Client: My target is a helix-turn-helix conjugative transposon-like domain-containing protein from Paenibacillaceae, possibly just one domain of it. Where does my 93-residue minibinder sit?

Target sequence: MEEKEPRKNEDAYNLEQLSIKAREGDKRSMELILQFFEEDIKNLARYIRTSKEDAEQTLKLKLIEYIINEK

Starting binder: SAEEAIELIEEAEEEALEELEEILEEAEGYPEETQREVRRLYESYKLIVKLISNFHKKVAEKTSRHRPLIRQFIRTARRIAEEFEEEAEAIMN

Co-folded model of the target and the binder:
């Protein structure tokens, strides 16, 4: 099966649940959230004038931090 | 509806971005190096607000619990702005 593009929609089904599990410390859930936002992070990182890797890592860490600490 | 929730999230995003800009303007009375450093921080926080807004808009497409979701985004956006303000003040002071 090659439905790679619908993957973003499948992850959207689970984003709320993934966030709950990530707040409980589940690393797989955190990884799936990061995968779901990978393209968004790459697109936004273009606007940060540092190395691509540093910009992407900063956005990833902040996404995790804010999602995990939401009430 | 999900579309109404997305519009409200986008409105809250705009308000948060305006708050970041107001904090950035506080640096205008400082040396050029300070202004540049605060602006660099501002650009990063602006992108963070946009990323978090995108997260909540995508959740809104799949949940019927829109009010808690919108309140959650507003609270998080305020925290982002507060953290930018704290870092900016540390640079300016």
């Amino acid at each position: 099966m090659e439905e790679k593009e619908p993957r973003k929609n499948e992850d959207a089904y689970n984003l709320e649940q993934l966030s709950i599990k990530a707040r409980e410390g589940d690393k797989r859930s955190m990884e799936l959230i990061l995968q779901f936002f990978e393209e968004d992070i790459k697109n936004l990182a273009r606007y940060i004038r540092t190395s691509k890797e540093d910009a992407e890592q900063t956005l990833k860490l902040k996404l995790i931090e804010y999602i995990i600490n939401e009430k | 509806s999900a579309e109404e929730a997305i519009e409200l999230i986008e409105e809250a995003e705009e308000e948060a971005l305006e708050e970041l800009e107001e904090i950035l303007e506080e640096a205008e009375g400082y040396p050029e190096e300070t202004q540049r450093e605060v602006r660099r921080l501002y650009e990063s926080y602006k992108l963070i607000v946009k990323l978090i807004s995108n997260f909540h808009k995508k959740v809104a497409e799949k949940t019927s619990r829109h009010r808690p979701l919108i309140r959650q985004f507003i609270r998080t956006a305020r925290r982002i702005a507060e953290e930018f303000e704290e870092e900016a003040e540390a640079i300016m002071n």

Consultant: On a mostly helical surface. Binder helix 2 crosses target Phe37, Leu44 and Leu63, while helix 3 lies against target Tyr66 and Glu70. All the structures and binding effects here are inferred by computation, not observed.

Client: Binder Phe55 touches target Leu15, Phe37 and Ile67. Would you expect F55Y to destabilise the complex?

Consultant: No, predicted stability stays about the same. Tyrosine keeps those contacts and hydrogen-bonds to target Ser19, with no clear benefit. The starting design remains the incumbent, our best so far.

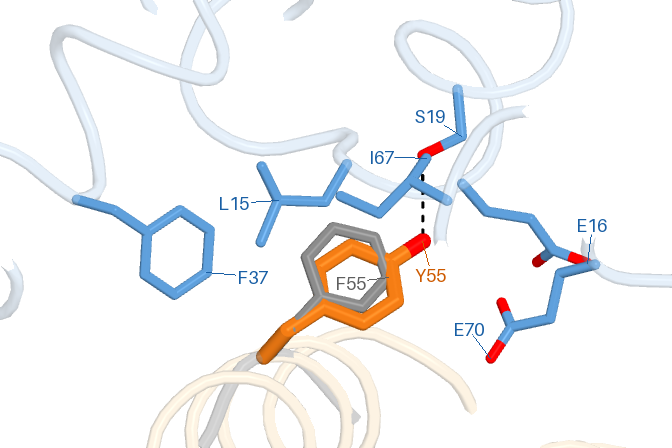
F55Y near target Ser19, Phe37 and Ile67, with the old side chain gray, the new one orange and target residues blue. Each close-up shows one of several predicted models, with close polar atoms joined by dashes; some don't hold up in repeat predictions, and the text doesn't count them.

Client: Binder Leu47 rests against target Leu44, Tyr47 and Ile48. Is L47N something I'd regret ordering?

Consultant: Probably; predicted binding gets far worse, with no reliable placement on the target. A short polar amide presumably covers that hydrophobic patch poorly.

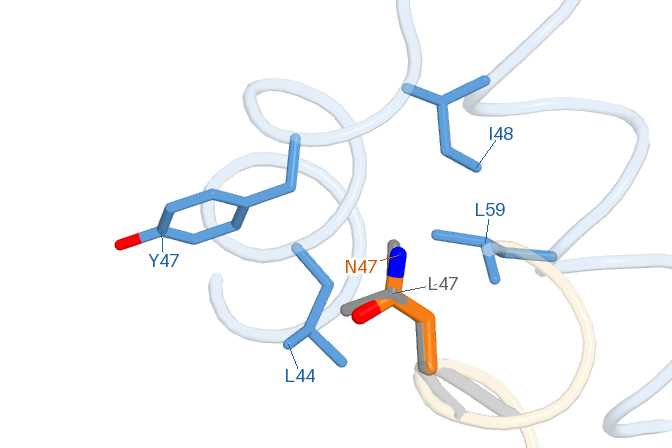
L47N overlaid on the earlier pose, beside target Leu44, Tyr47 and Ile48.

Client: How does F55H+E83P stack up against the incumbent? Besides Phe55, it replaces binder Glu83, which hydrogen-bonds to target Tyr66 and sits near the like-charged Glu65.

Consultant: Far behind in the predictions, with its binding position uncertain. Histidine is more polar than phenylalanine and proline tends to break helices, so either could be responsible.

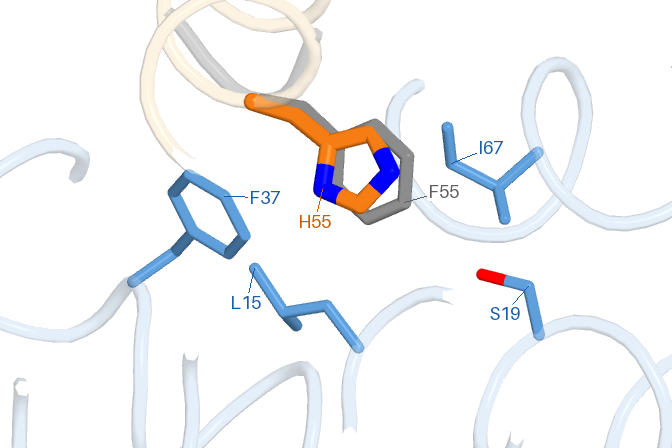
F55H overlaid on the earlier pose, near target Leu15, Phe37 and Ile67.

Client: Does L47F+R79M hold on more tightly? Leu47 covers that hydrophobic patch, and binder Arg79 leans on target Tyr66.

Consultant: Seemingly not; its modelled grip loosens. Met79 still meets Tyr66, but Phe47 misses target Ile48. Elsewhere some contacts form, while binder Leu51 loses target Ile41 and binder Gln72 its hydrogen bond to target Glu70. The rigid ring may fit awkwardly, though neither edit is isolated.

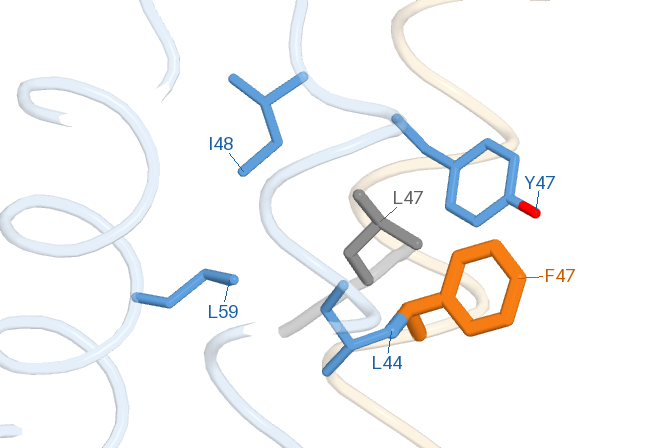
L47F beside target Leu44, Tyr47 and Ile48.

Client: Would you expect L47F+H56L to destabilise the complex? Besides Leu47, it replaces binder His56, which hydrogen-bonds to target Glu70.

Consultant: Yes, likely by a lot, and no trustworthy arrangement emerges. Leucine cannot make that hydrogen bond, which may compound any misfit from the ring.

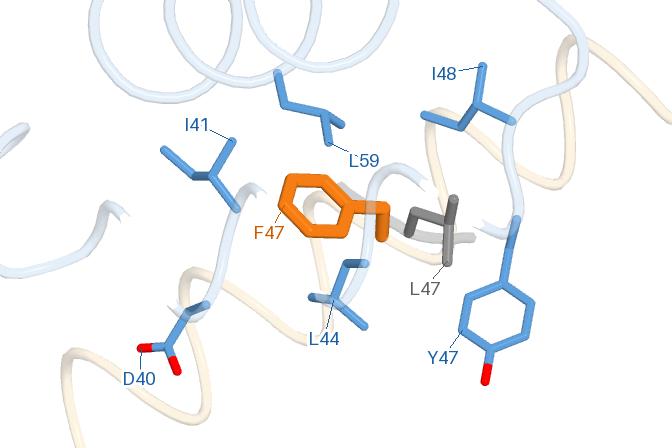
L47F with target Leu44, Tyr47, Ile48 and Leu59.

Client: Binder Arg79 and Glu83 both touch target Tyr66. Would I regret ordering R79E+E83F?

Consultant: Probably; predicted binding gets worse, and the binder sits differently. Glu79 finds no lasting partner, and Phe83 only grazes target Asn9. The original pair may help position helix 3 on Tyr66.

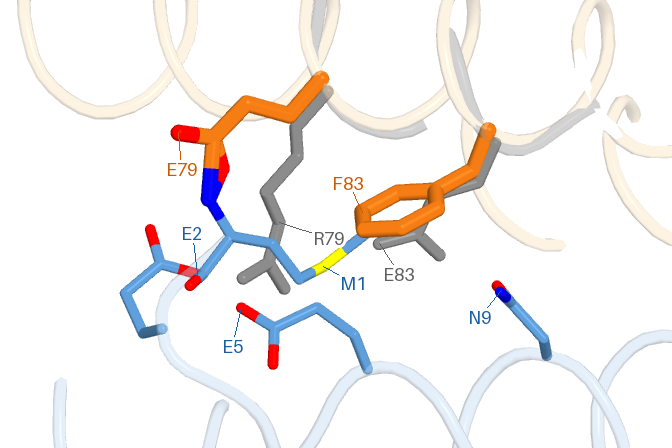
R79E+E83F with the old binder overlaid on the new pose, near target Glu5 and Asn9.

Client: Binder Asn54 just brushes target Phe37 and Asp40. Binder Lys58 touches target Phe36 and Phe37 and forms a salt bridge with Asp40. How does N54L+K58R compare?

Consultant: It is predicted to be ahead, and becomes the incumbent. Leu54 settles against Phe37 and Asp40, while Arg58 keeps lysine's contacts. Better hydrophobic cover of Phe37 is a plausible reason, but the edits share the credit.

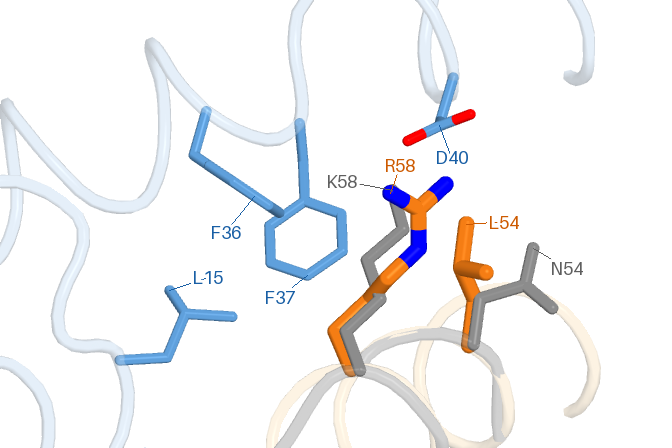
N54L+K58R beside target Phe36, Phe37 and Asp40.

Client: Back to binder Leu47, on target Leu44, Tyr47 and Ile48. Does L47K hold on more tightly?

Consultant: Seemingly not; the computed grip loosens. Lysine touches Leu44 and Ile48 and hydrogen-bonds to Leu44's backbone, but loses Tyr47. Its long stem probably replaces leucine only partly, while bringing charge to a greasy spot.

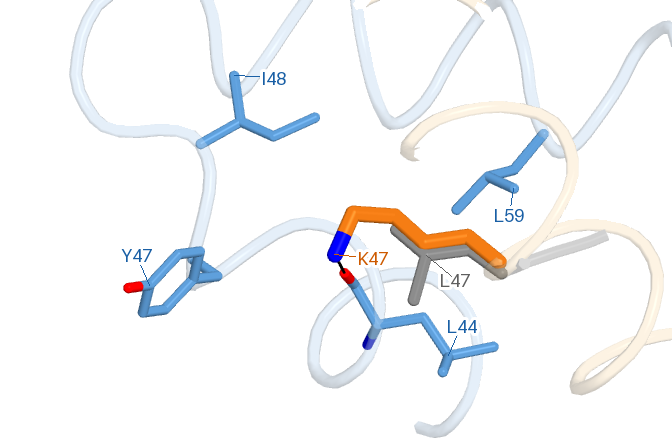
L47K beside target Leu44, Tyr47 and Ile48.

Client: Binder Ile48 lies against target Lys62 and Tyr66. Would you expect I48L to destabilise the complex?

Consultant: Yes, likely severely, leaving the binder's placement in doubt. The two side chains are equal in size and similarly hydrophobic, so where they branch may matter here.

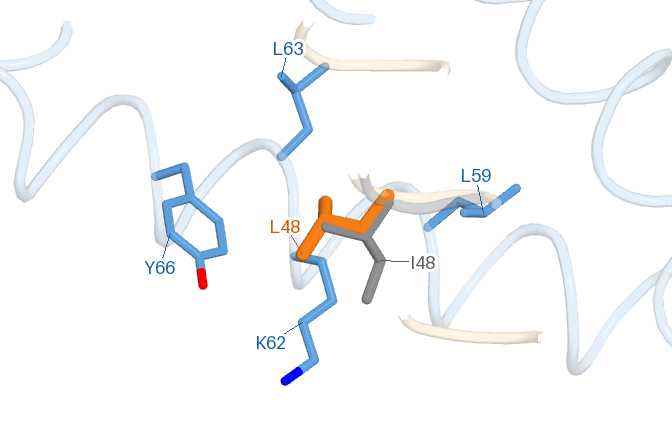
I48L near target Lys62, Leu63 and Tyr66.

Client: Binder Phe55 now touches target Phe37 and Ile67. Is F55M an order I'd regret?

Consultant: Probably; predicted binding gets far worse, without a dependable bound structure. A flexible chain apparently cannot stand in for the broad, flat ring.

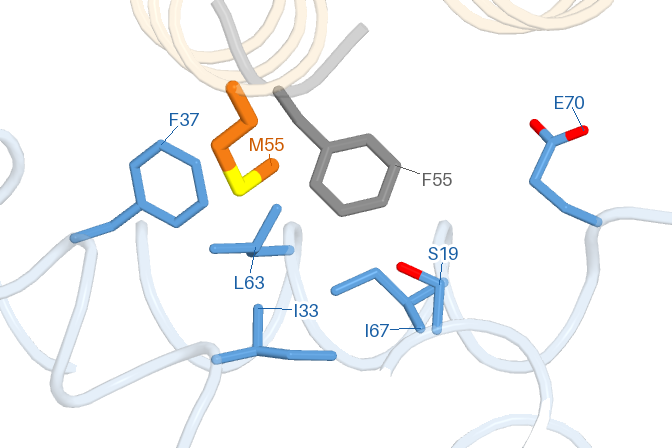
F55M near target Phe37, Leu63 and Ile67.

Client: Binder Ser44 skims target Ile48, and binder Thr63, in a loop, hydrogen-bonds to target Glu16. How does S44T+T63S stack up?

Consultant: Ahead in the predictions, so it is the new incumbent. Thr44 lightly touches target Ile48 and Thr58, Ser63 keeps the hydrogen bond, and binder Arg58 loses its salt bridge to target Asp40. These contacts don't really explain the gain.

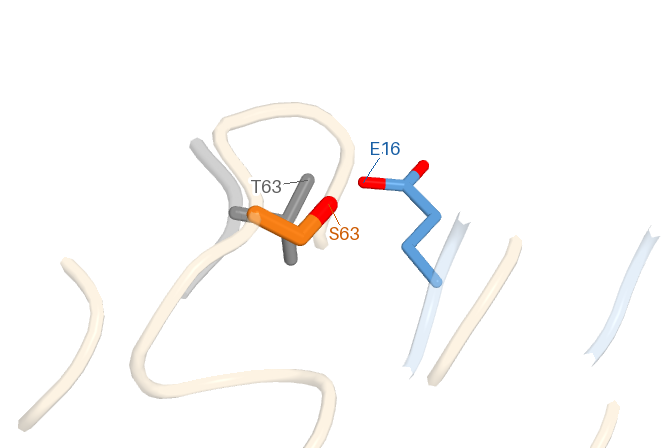
T63S beside target Glu16.

Client: Does F55H+Q72M hold on more tightly? Binder Phe55 currently meets target Ile33, Phe37, Leu63 and Ile67. Binder Gln72 touches target Glu70 and hydrogen-bonds to the backbone of target Lys71.

Consultant: Seemingly not; the modelled grip is far looser. His55 hydrogen-bonds to target Ser19 but loses Ile33 and Leu63. Met72 touches Glu70 and Lys71 without the backbone bond. Either loss could matter, and the Asp40 salt bridge returns without rescuing the candidate.

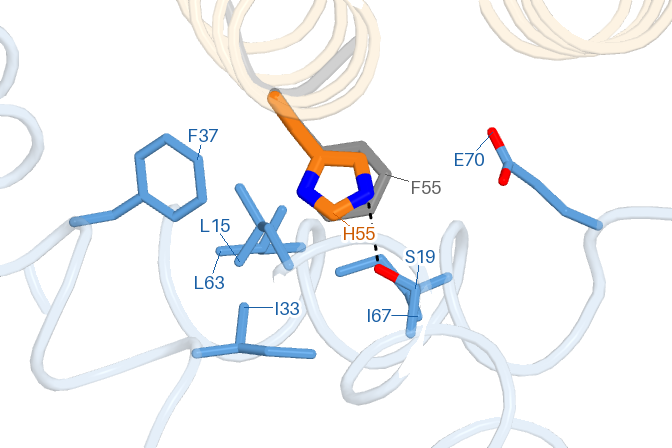
F55H among target Ser19, Ile33, Phe37, Leu63 and Ile67.

Client: Binder Glu83 now forms a salt bridge with target Lys62 and a hydrogen bond with Tyr66, still near Glu65. Would you expect E83V to destabilise the complex?

Consultant: Yes, likely a great deal. Valine makes no sustained target contact, and binder Ile48, Ile52 and His56 each lose an interaction, though Gln72 gains one. Glutamate's two polar links apparently outweigh any repulsion from Glu65.

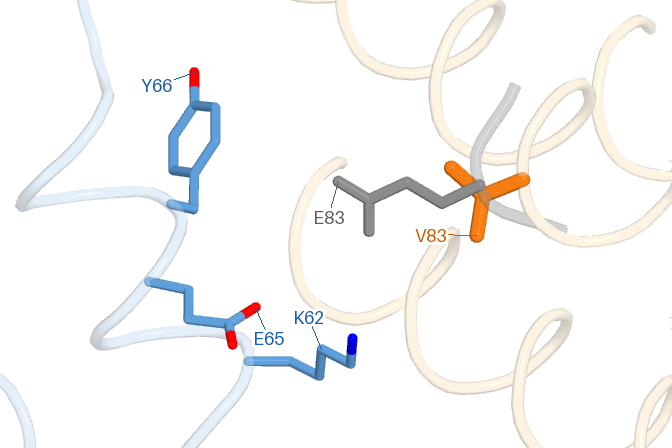
E83V beside target Lys62, Glu65 and Tyr66.

Client: Would I regret ordering F55Y on this incumbent, where Phe55 touches target Ile33, Phe37, Leu63 and Ile67?

Consultant: No, it improves predicted binding and is carried forward. Tyrosine keeps all but Ile33 and hydrogen-bonds to target Ser19 and Arg23, while binder Lys50 gains contact with target Leu44. The same edit made little difference earlier, so the intervening edits may have seated the ring more favorably.

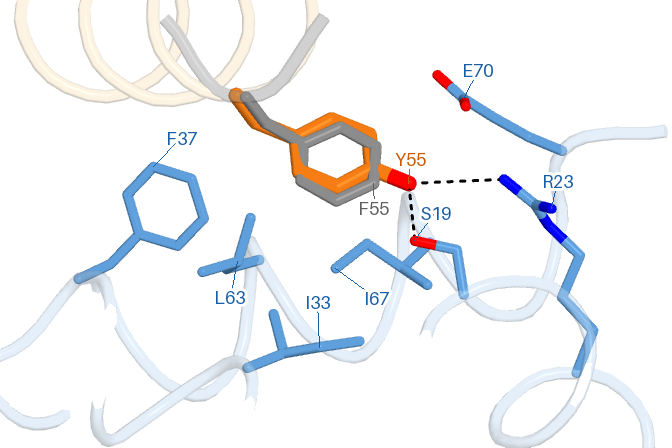
F55Y among target Ser19, Arg23, Phe37, Leu63 and Ile67.

Client: How does L47M+R58H compare? Binder Leu47 still covers target Leu44, Tyr47 and Ile48, and binder Arg58 touches target Phe36 and Phe37.

Consultant: It is predicted to be ahead, and takes over as incumbent. Met47 keeps all three partners, unlike phenylalanine or lysine, perhaps because it is both flexible and nonpolar. His58 keeps both rings and adds target Leu15. Either edit could supply the gain.

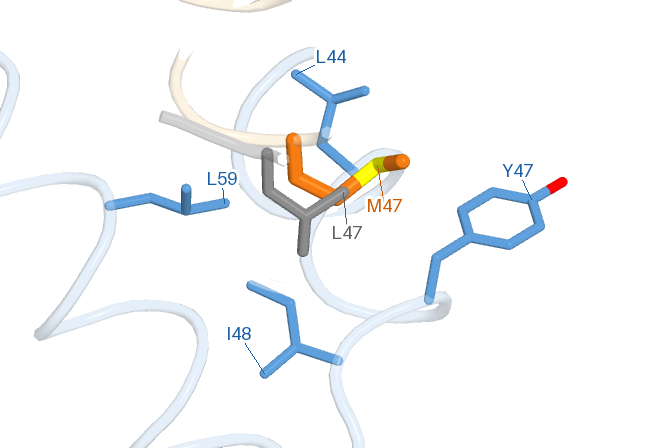
L47M beside target Leu44, Tyr47 and Ile48.

Client: Binder Arg40 makes glancing contact with target Arg49. Does R40E hold on more tightly?

Consultant: Seemingly not; the computed grip stays similar, so the incumbent stands. Glu40 lies against Arg49 but forms no salt bridge. Opposite charges may be worth little at this edge of the site.

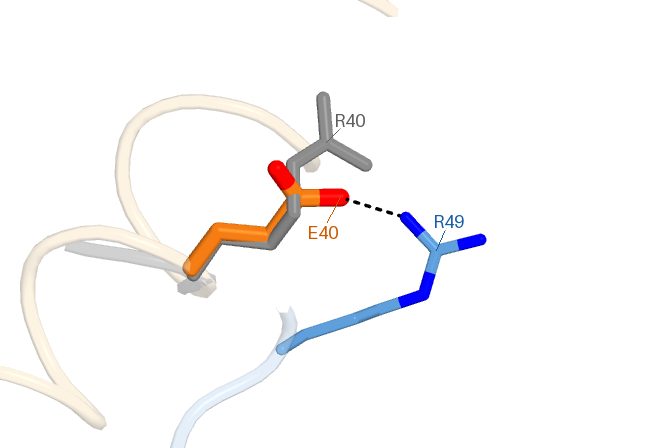
R40E beside target Arg49.

Client: Which design comes out best overall?

Consultant: The one carrying S44T+L47M+N54L+F55Y+K58H+T63S. It is predicted to bind far better than the start, with a confidently modelled interface.

Final binder: SAEEAIELIEEAEEEALEELEEILEEAEGYPEETQREVRRLYETYKMIVKLISLYHKHVAEKSSRHRPLIRQFIRTARRIAEEFEEEAEAIMN

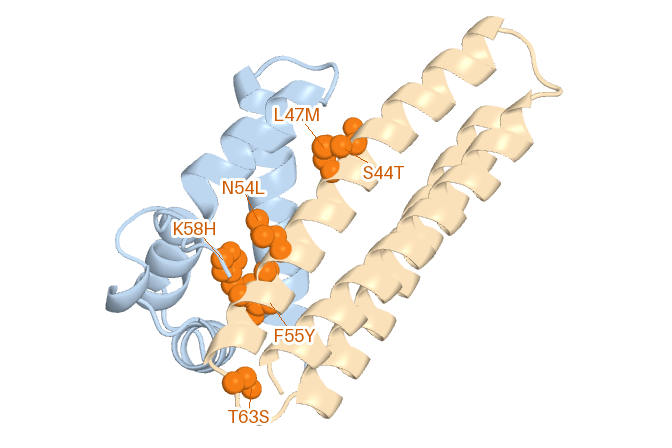
The whole final complex, target pale blue and binder pale orange, with side chains that differ from the start as orange spheres.

Client: So what does this target want from a binder?

Consultant: The predictions favor a hydrophobic face on helix 2. Binder position 47 suits methionine or leucine against target Leu44, Tyr47 and Ile48, and position 48 prefers isoleucine to leucine. Position 55 needs a six-membered aromatic ring against target Phe37, Leu63 and Ile67, with tyrosine also reaching Ser19. Binder Leu51 and Ile52, never varied, complete that face. Leu54 and His58 extend it over target Phe37, though each arrived with another edit.

Around that core, they favor keeping binder Glu83 for target Lys62 and Tyr66. Less certainly, they favor binder Arg79 on Tyr66, His56 and Gln72 by target Glu70, and a hydroxyl at binder position 63 for target Glu16. The Asp40 salt bridge appears dispensable.

They disfavor asparagine or lysine at binder position 47, leucine at 48, methionine at 55 and valine at 83. Phenylalanine at 47, histidine at 55 and proline or phenylalanine at 83 also look risky, though they appear only in paired edits.